# Antibody Fv variants against Rmi1

The target is RecQ-mediated genome instability protein 1 (Rmi1) from Schizosaccharomyces pombe.

Target sequence, whose residues carry no prefix: MNQTTTLSTELTELGVRVQNRWLQSLLDYLAKKHSTGANTTPQLVMQYLVASDIRESTTSEGAAPYIVSEQHNVRIENTMLLQIVRVREIGISIVNQLEYLNDLEELKKLKGQKVIRLVHDESGDEEQNDDDGLTEAQDAVQKGSELKKMCRLILEDSNGQRFWGLERKPIKGIQLSTKLGTKLLVKNVLVRRGVLMLDPNNTTILGGSIEEWDKDYFPKRLIEELKGELSKTKA

Starting Fv, with heavy (H:) and light (L:) chains each numbered sequentially: VH: QITLKESGPTLVKPTQTLTLTCTFSGFSLSTYGVGVSWIRQPPGKALEWLASIYYDDDTTNNPSLKSRLTVTKDTSKNQVVLTMTNMDPVDTATYYCAREYYGGRGEYAFDIWGQGTLVTVSS VL: DIQMTQSPSSLSTSVGDRVTITCRASQDIRNYLAWYQQKPGKAPKLLIYAASGLQSGVASRFSGSGSGTDFTFTISSLQPEDVATYFCQQFDSWPYTFGQGTKLEIK

Computed backbone of the complex, before any changes:
């Protein structure tokens, strides 16, 4: 009662308005999980919140409204709490992205079978062949680098309303491998043609994911989605 | 994909110490709202919760067994280890590890289970 | 400890029939109750959480209801693959405890 109100006030000061039912459920869980009764802080609550679906954990009640659709050159000064629904690389062709993702998938299979392959390779005196490795996709996979130029995001707020976000400048932590449901705080964002113009100065990555969305997504389900998108562009 | 798998001896003599390892993948035990639990099932009997370990190294043991149980984790190996001392034939059971998950709105359950391993304690 | 009592202990019925299993807790557990399916030689599978929430990937013919001390698990139209033992389990208080199970068979 007092604890719930105090925590809600503190979280709102951080830019997050929690649903009372969600917070009470979390406090009940924490009381049972920690037999000695741990002190619950706003920071601890935030750790659970970033793993949640903000449609169920947060509310827009009491916040100043914002309008994004059909707005142009309008700045939203308010803090927006958003979760990432999808990430798309729009500065690199879908074909090149598929090559990169397929190479990553093959690399994962090889790591899982490394012991078996080492046994087979020890029987041979084989020269390394460097002339097969060529370009940026193979180099990125070898170095573990992300293939990235410019991302467009589908973002979702507490009410389930969705927005396009365009990465105007590289935001560290935004790439094809970014977990679905990652939480963002977006403040003082410029809206152009109904699109949120994101950059490192107006976007804070809180982290997290929504497990149901992100389960087995990168790279397998992303590959399938991109193949489907490629097929539609031929029509 | 989330998986858990139990490993360890399948035959133990009375008074010996049982050590079982749960190896999991597809999730991190450092994630808030996540724990790993040990549950056993004697042949033809109900499941019995043994112990849980959570993201913050907090552990909880079944009070009826607490002096016999130790649960530890190695986050770098994605492993949880159960140690149970002074084994007796009544401890013969299939031992499972399971993910203990809190999803909000009361989504609190053992949502993913390992295959289980049968441990026989013979006199 | 919270005692969980299931009824019936076994049940034999026909494909397509509605199946109802009950679970009673020895004290108020609010809605902190889960239902599991266990097929012979297999691990339990979570079906229902929080008394009535359907787990992701579970068929919609499964449902749960109740709160407090009395809970009900229902299969709206029994399928051949539903032959199993079903368990309730409470998450209200340590130690977490399970019902003794209900063995479901097809006539």
């Amino acid at each position: 009662m007092n604890q719930t109100t105090t925590l809600s006030t503190e979280l709102t000061e951080l830019g997050v308005r929690v649903q009372n039912r969600w917070l009470q459920s979390l406090l009940d869980y924490l009381a049972k999980k920690h037999s000695t009764g741990a002190n619950t802080t706003p920071q601890l609550v935030m750790q659970y919140l970033v793993a949640s679906d903000i449609r169920e954990s947060t509310t827009s009640e009491g916040a100043a409204p914002y309008i994004v659709s059909e707005q142009h050159n309008v700045r939203i000064e308010n803090t927006m709490l958003l979760q990432i629904v999808r990430v798309r690389e729009i500065g690199i062709s879908i074909v090149n992205q598929l090559e990169y993702l397929n190479d990553l998938e093959e690399l994962k299979k090889l790591k899982g079978q490394k012991v078996i392959r080492l046994v087979h390779d020890e029987s041979g005196d084989e020269e390394q062949n460097d002339d097969d490795g060529l370009t940026e996709a193979q180099d990125a996979v070898q170095k573990g680098s992300e293939l990235k130029k410019m991302c467009r995001l589908i973002l979702e707020d507490s009410n389930g309303q969705r927005f396009w976000g365009l990465e105007r400048k590289p935001i560290k932590g935004i790439q094809l491998s970014t977990k679905l449901g990652t939480k963002l705080l977006v403040k003082n964002v410029l809206v152009r043609r109904g699109v949120l113009m994101l950059d490192p100065n107006n976007t804070t990555i809180l982290g997290g994911s929504i497990e149901e969305w992100d389960k087995d997504y990168f790279p397998k389900r992303l590959i399938e989605e991109l193949k489907g998108e490629l097929s539609k562009t031929k029509a | 994909q989330i998986t858990l798998k139990e490993s360890g001896p399948t035959l133990v003599k009375p008074t010996q110490t049982l050590t079982l390892t749960c190896t999991f993948s597809g999730f991190s035990l450092s994630t808030y709202g996540v724990g790993v639990s040990w549950i056993r099932q004697p042949p033809g009997k109900a499941l019995e919760w043994l112990a849980s370990i959570y993201y913050d190294d907090d552990t909880t043991n079944n009070p009826s067994l607490k002096s016999r149980l130790t649960v530890t984790k190695d986050t770098s190996k994605n492993q949880v280890v159960l140690t149970m001392t002074n084994m007796d034939p009544v401890d013969t059971a299939t031992y499972y590890c399971a993910r203990e998950y809190y999803g909000g709105r009361g989504e609190y359950a053992f949502d993913i289970w390992g295959q289980g391993t049968l441990v026989t304690v013979s006199s | 400890d919270i005692q969980m009592t299931q009824s019936p202990s076994s049940l034999s019925t026909s494909v397509g029939d509605r199946v109802t299993i009950t679970c009673r807790a020895s004290q108020d557990i609010r809605n902190y109750l889960a239902w599991y399916q266990q097929k012979p030689g297999k691990a339990p599978k979570l079906l229902i959480y929080a008394a009535s929430g359907l787990q992701s990937g579970v068929a919609s013919r499964f449902s749960g209801s109740g709160s407090g001390t009395d809970f009900t698990f229902t299969i709206s139209s029994l399928q051949p693959e539903d032959v199993a033992t079903y368990f309730c389990q409470q998450f209200d208080s340590w130690p977490y405890t399970f019902g003794q199970g209900t063995k479901l068979e097809i006539k």

All structures and binding effects described here are inferred by computation, not observed in experiments.

## Step 1: H:G104L

H:G104, in CDR-H3, only grazes target W22. With leucine in its place, the design ranks far lower than the start, which remains the current lead. No reliable pose emerges, so there are no new contacts to interpret. The loop may need glycine's backbone freedom, or simply lack room for a side chain.

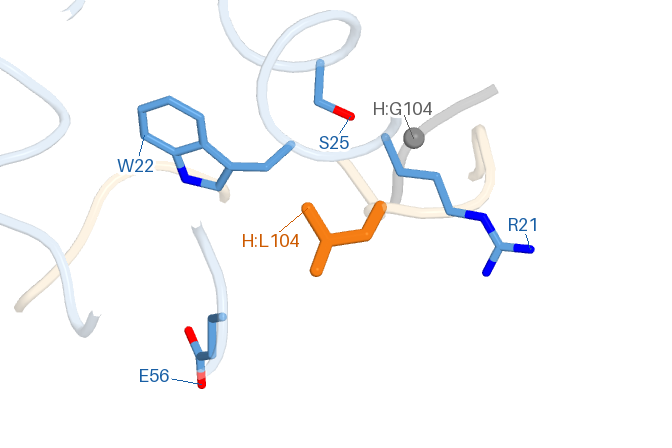
H:G104L near target R21, W22, S25 and E56, with the old binder laid onto the new pose, the old side chain gray, the new one orange and target residues blue. These views use one predicted model apiece and draw its polar contacts as dashes; a bond that most other predictions lack is treated as absent in the text.

## Step 2: H:Y55Q

In CDR-H2, H:Y55 lies against K33 and Y48 and hydrogen-bonds to the latter. The glutamine variant is predicted to bind better and becomes the current lead. H:Q55 merely brushes K33, and the salt bridge from H:D56 to K33 disappears, so the contacts do not explain the gain. Perhaps the ring is an awkward fit in this space.

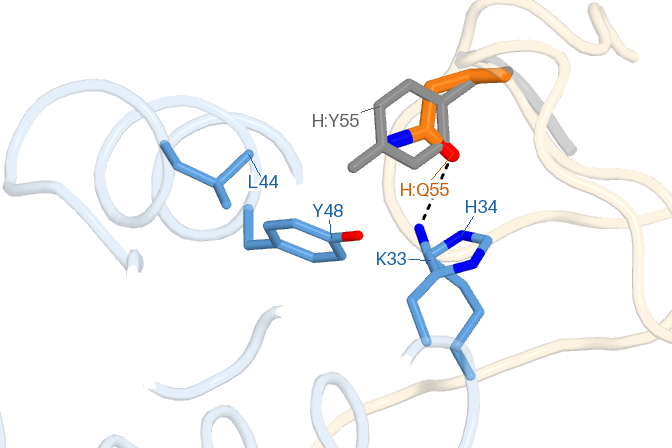
H:Y55Q with target K33, H34, L44 and Y48.

## Step 3: H:G33M

This mutation puts methionine in CDR-H1, where H:G33 makes glancing contact with Y29 and Y48. The modelled interface deteriorates, and glycine stays. The methionine presses against S25, L26 and Y29, and the pose shifts. H:Y32 leaves L44 and Q47 for W22, H:T31 gains a hydrogen bond to E211, and H:D58 loses its bond to target H34. The added bulk seems to fit only by displacing the binder.

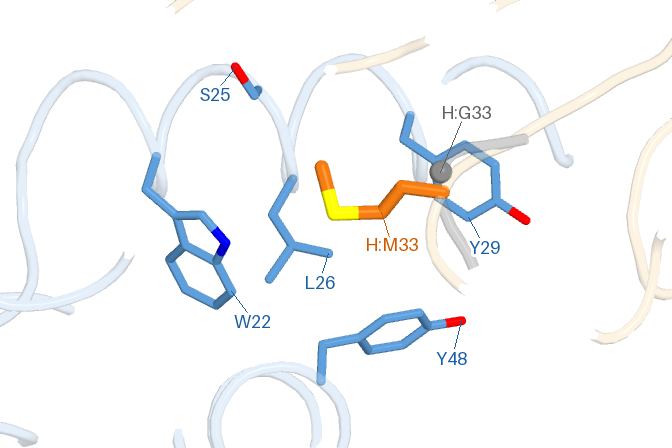
H:G33M with target W22, S25, L26, Y29 and Y48, the old binder laid onto the new pose.

## Step 4: H:E107W

H:E107 sits in CDR-H3 without any consistent contact with the target. Tryptophan leaves predicted affinity about the same and is not kept. It also fails to engage the target, although H:D56 regains its salt bridge to K33 and H:R105 settles against R21 and W22.

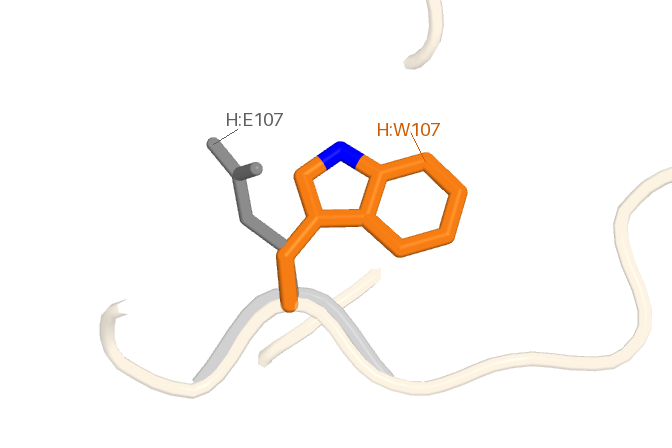
H:E107W, with no target residue near enough to draw.

## Step 5: H:R105T

H:R105, also in CDR-H3, rests on E56 and bonds to S25 through its backbone, with its positive charge close to that of R21. The threonine variant ranks level with the current lead, so arginine remains. Threonine contacts W22 and E56. Elsewhere, H:Y102 meets Y48, L:S56 bonds to E212, and H:D111 approaches the like charge of E211. Relief from repulsion by R21 may be offset by the loss of a long side chain.

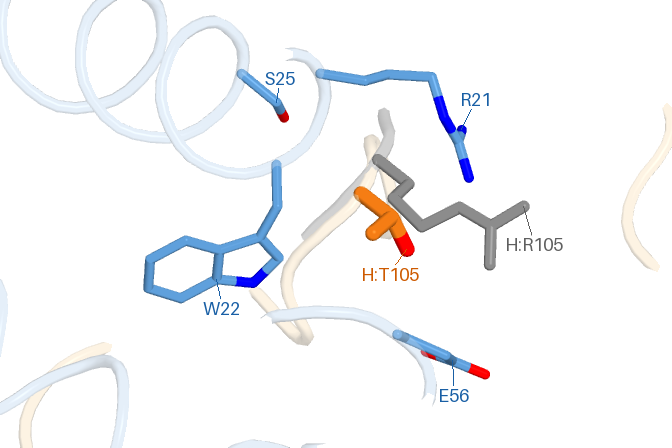
H:R105T with target R21, W22, S25 and E56.

## Step 6: H:E107M

Methionine now replaces H:E107, the glutamate with no regular target partner. The design ranks slightly higher and becomes the current lead. Methionine finds no partner either, and the only new feature, H:D111 lying near E211, is hardly favorable. The contacts leave this small gain unexplained, and removing the charge is not a sufficient reason, since tryptophan does that too.

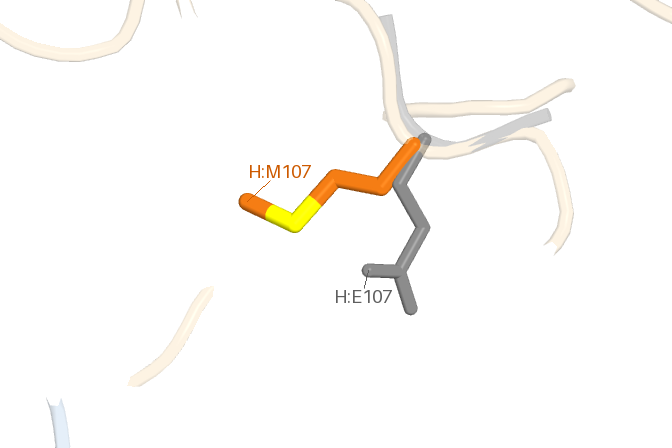
H:E107M, with no target residue within drawing range.

## Step 7: L:G53N

L:G53 in CDR-L2 has no persistent target contact. Changing it to asparagine is expected neither to help nor to hurt, and the current lead stands. The new side chain does not engage the target, which may be why. Elsewhere, H:D56 bonds to target H34, H:R105 bonds to Q19 and the E56 backbone, and H:D111 moves away from E211, all without net benefit.

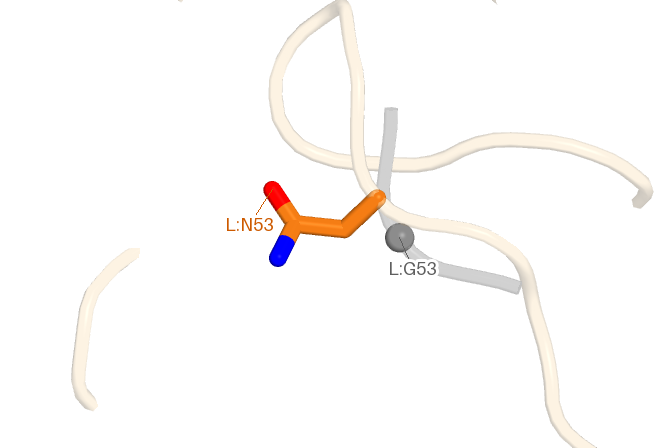
L:G53N, with no target residue close enough to show.

## Step 8: L:Y32Q

In CDR-L1, L:Y32 hydrogen-bonds to D28 and lies along K32. With glutamine there, the ranking is essentially unchanged, and tyrosine is retained. Glutamine still lies against K32 and bonds to it instead of D28, plausibly an even trade. Meanwhile H:D58 moves from target H34 to S35 and T36, and the bonds from H:Q1 to D216 and H:Q55 to K33, both present in the current lead, are lost.

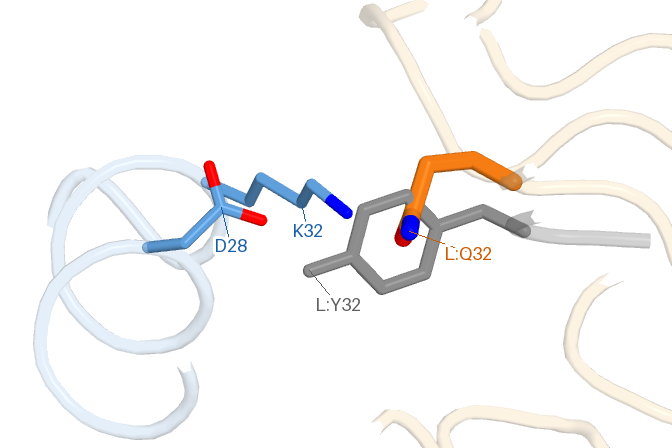
L:Y32Q with target D28 and K32.

## Step 9: L:G53R

This step places arginine at L:G53, where glycine has no lasting hold on the target. Predicted affinity stays about where it was, and the mutation is not carried forward. Arginine reaches E56 to form a salt bridge. New hydrogen bonds join H:R105 to the E56 backbone and the L:F91 backbone to K32, while L:Y32 loses its packing with K32. The salt bridge may only just repay the cost of desolvating and ordering a long, charged side chain.

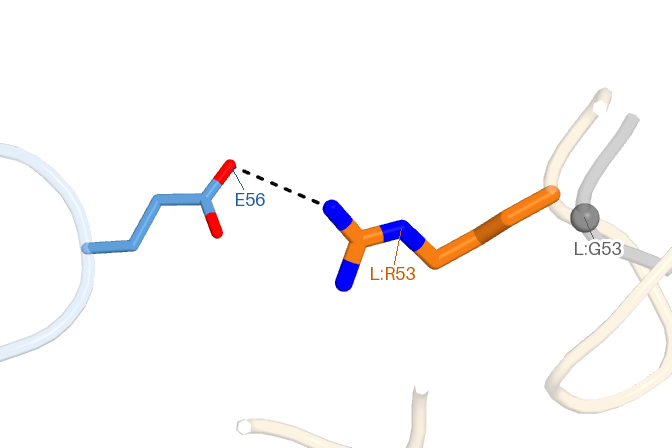
L:G53R with target E56.

## Step 10: L:R30Y and L:F91W

L:R30 in CDR-L1, which forms a salt bridge with D28 but sits near the positive K32, becomes tyrosine. L:F91 in CDR-L3, which skims K32, becomes tryptophan. The pair is predicted to bind worse and is dropped.

L:Y30 holds no stable contact, whereas L:W91 leans on K32. L:D92 gains a salt bridge to K32 and L:W94 meets target H34, but the bonds from L:Y32 to D28 and H:Q55 to K33 vanish. Depriving D28 of both partners is a plausible cause, though the effects of the two mutations cannot be separated.

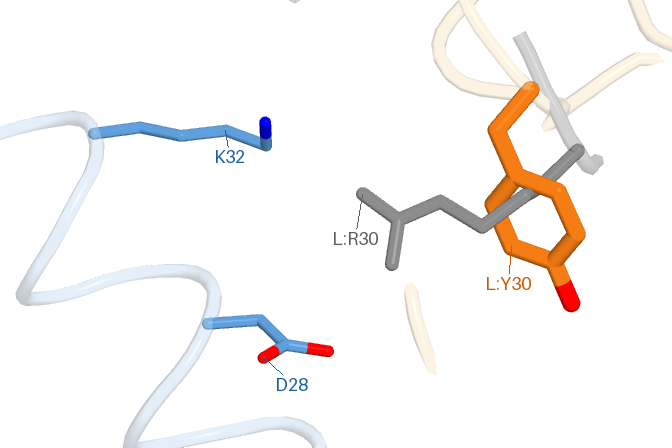
L:R30Y with target D28 and K32.

## Step 11: H:R105Y and L:F91Y

Tyrosine replaces both H:R105, which in the current lead rests on E56 and forms a salt bridge with it, and L:F91, with its light touch on K32. The modelled interface improves, and this double mutant becomes the current lead.

H:Y105 nestles against R21, W22 and E56. It hydrogen-bonds to Q19 and the backbones of W22 and E56, while its own backbone bonds to S25. L:Y91 still only skims K32. Elsewhere, H:I2 meets E211 and L:D92 pairs with K32, while H:Q55 and H:D58 lose their bonds to target K33 and H34. A neutral ring with a hydroxyl plausibly suits this patch of mixed charge, and covers more of it than threonine can. The contacts thus point toward H:Y105, but neither mutation is tested alone, so the gain belongs to the pair.

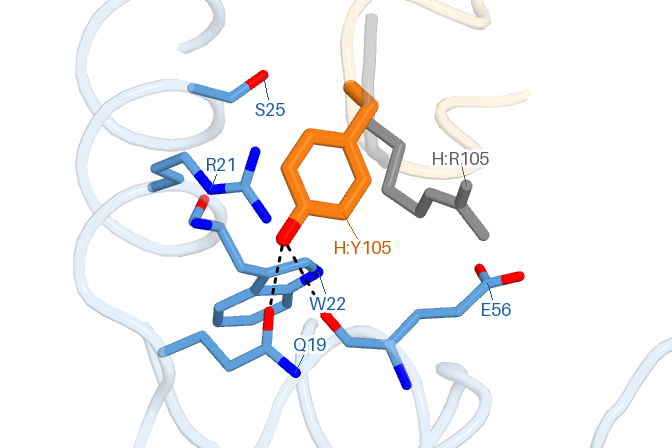
H:R105Y with target Q19, R21, W22, S25 and E56.

## Step 12: L:Y32E

L:Y32, still bonded to D28 and lying along K32, becomes glutamate. Predicted affinity is lower, so tyrosine stays. Glutamate forms a salt bridge with K32 but brings a negative charge next to D28. H:Y105 loses part of its hold on W22 and E56, and L:S56 its bond to E212, although H:Q55 and H:D58 recover theirs. Since the similarly sized, neutral glutamine is tolerated in step 8, repulsion from D28 is the likely problem.

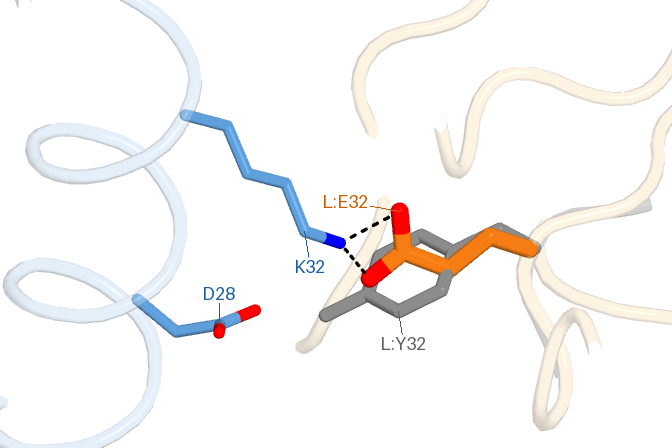
L:Y32E with target D28 and K32.

## Step 13: H:D56T and L:S56K

H:D56 in CDR-H2, now just brushing target H34, becomes threonine, and L:S56 in CDR-L2, hydrogen-bonded to E212, becomes lysine. The variant ranks about level with the current lead, and neither mutation is kept. Threonine packs against target H34 and bonds to it, while lysine lies along E212 in a salt bridge. H:D58 and the L:Y91 backbone also gain hydrogen bonds. However, H:I2 leaves E211 and H:Y105 loses its bond to the W22 backbone, so gains and losses may cancel.

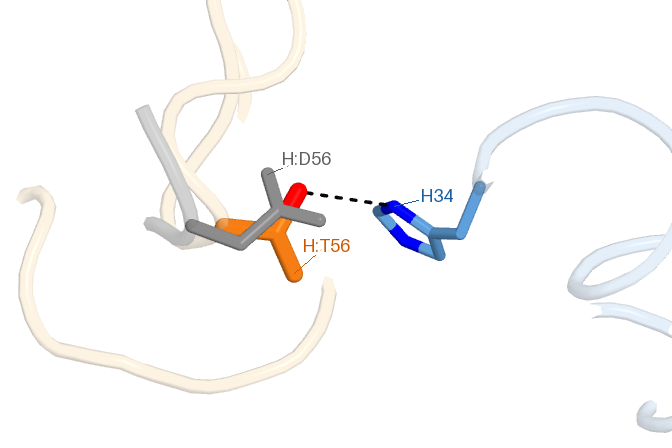
H:D56T with target H34.

## Step 14: H:E100W

H:E100 in CDR-H3 forms a salt bridge with K33. Substituting tryptophan is expected to hurt severely, and the current lead is unchanged. The binder can no longer be placed with confidence. The lost charge pair, the bulk of the indole, or both could be responsible.

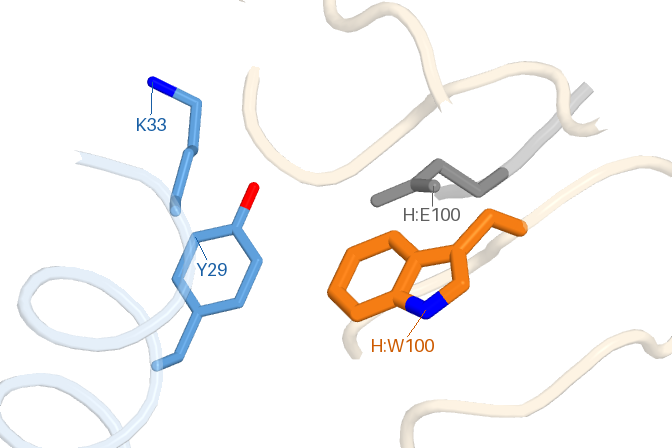
H:E100W with target Y29 and K33.

## The resulting design

The best design overall is that of step 11, carrying H:Y55Q, H:R105Y, H:E107M and L:F91Y. It ranks far higher than the start, and its interface is predicted with moderate confidence.

Final sequence: VH: QITLKESGPTLVKPTQTLTLTCTFSGFSLSTYGVGVSWIRQPPGKALEWLASIYQDDDTTNNPSLKSRLTVTKDTSKNQVVLTMTNMDPVDTATYYCAREYYGGYGMYAFDIWGQGTLVTVSS VL: DIQMTQSPSSLSTSVGDRVTITCRASQDIRNYLAWYQQKPGKAPKLLIYAASGLQSGVASRFSGSGSGTDFTFTISSLQPEDVATYFCQQYDSWPYTFGQGTKLEIK

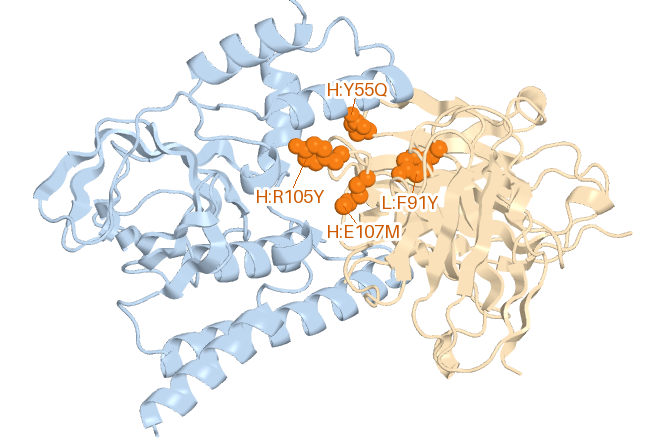
The whole final complex, with the target pale blue, the binder pale orange and the side chains that differ from the start as orange spheres.

## What Rmi1 wants from a binder

The predictions favor tyrosines that combine packing with hydrogen bonding along the target's helices. H:Y102 covers L26, Y29 and Y48 and bonds to S25, H:Y108 lies on Y29 and K33, and H:Y32 covers L44, Q47 and Y48. H:Y105, favored together with L:Y91, occupies the patch formed by Q19, R21, W22 and E56.

Around these rings, the preferred model matches charges: H:E100 with K33, L:D92 with K32, L:R30 with D28 and H:R99 with E211. H:Y54, L:W94 and L:Y96 further surround K33. At L:32, between D28 and K32, a neutral hydrogen-bonding side chain fares better than an acid. Glutamine is preferred to tyrosine at H:55, and methionine has a slight edge at H:107, for reasons the contacts do not reveal.

The predictions argue against bulky replacements at H:G104 and H:E100 above all, and also at H:G33, and they suggest keeping D28 paired. Extra salt bridges from CDR-L2 to E56 or E212 bring no clear predicted benefit in the variants tried.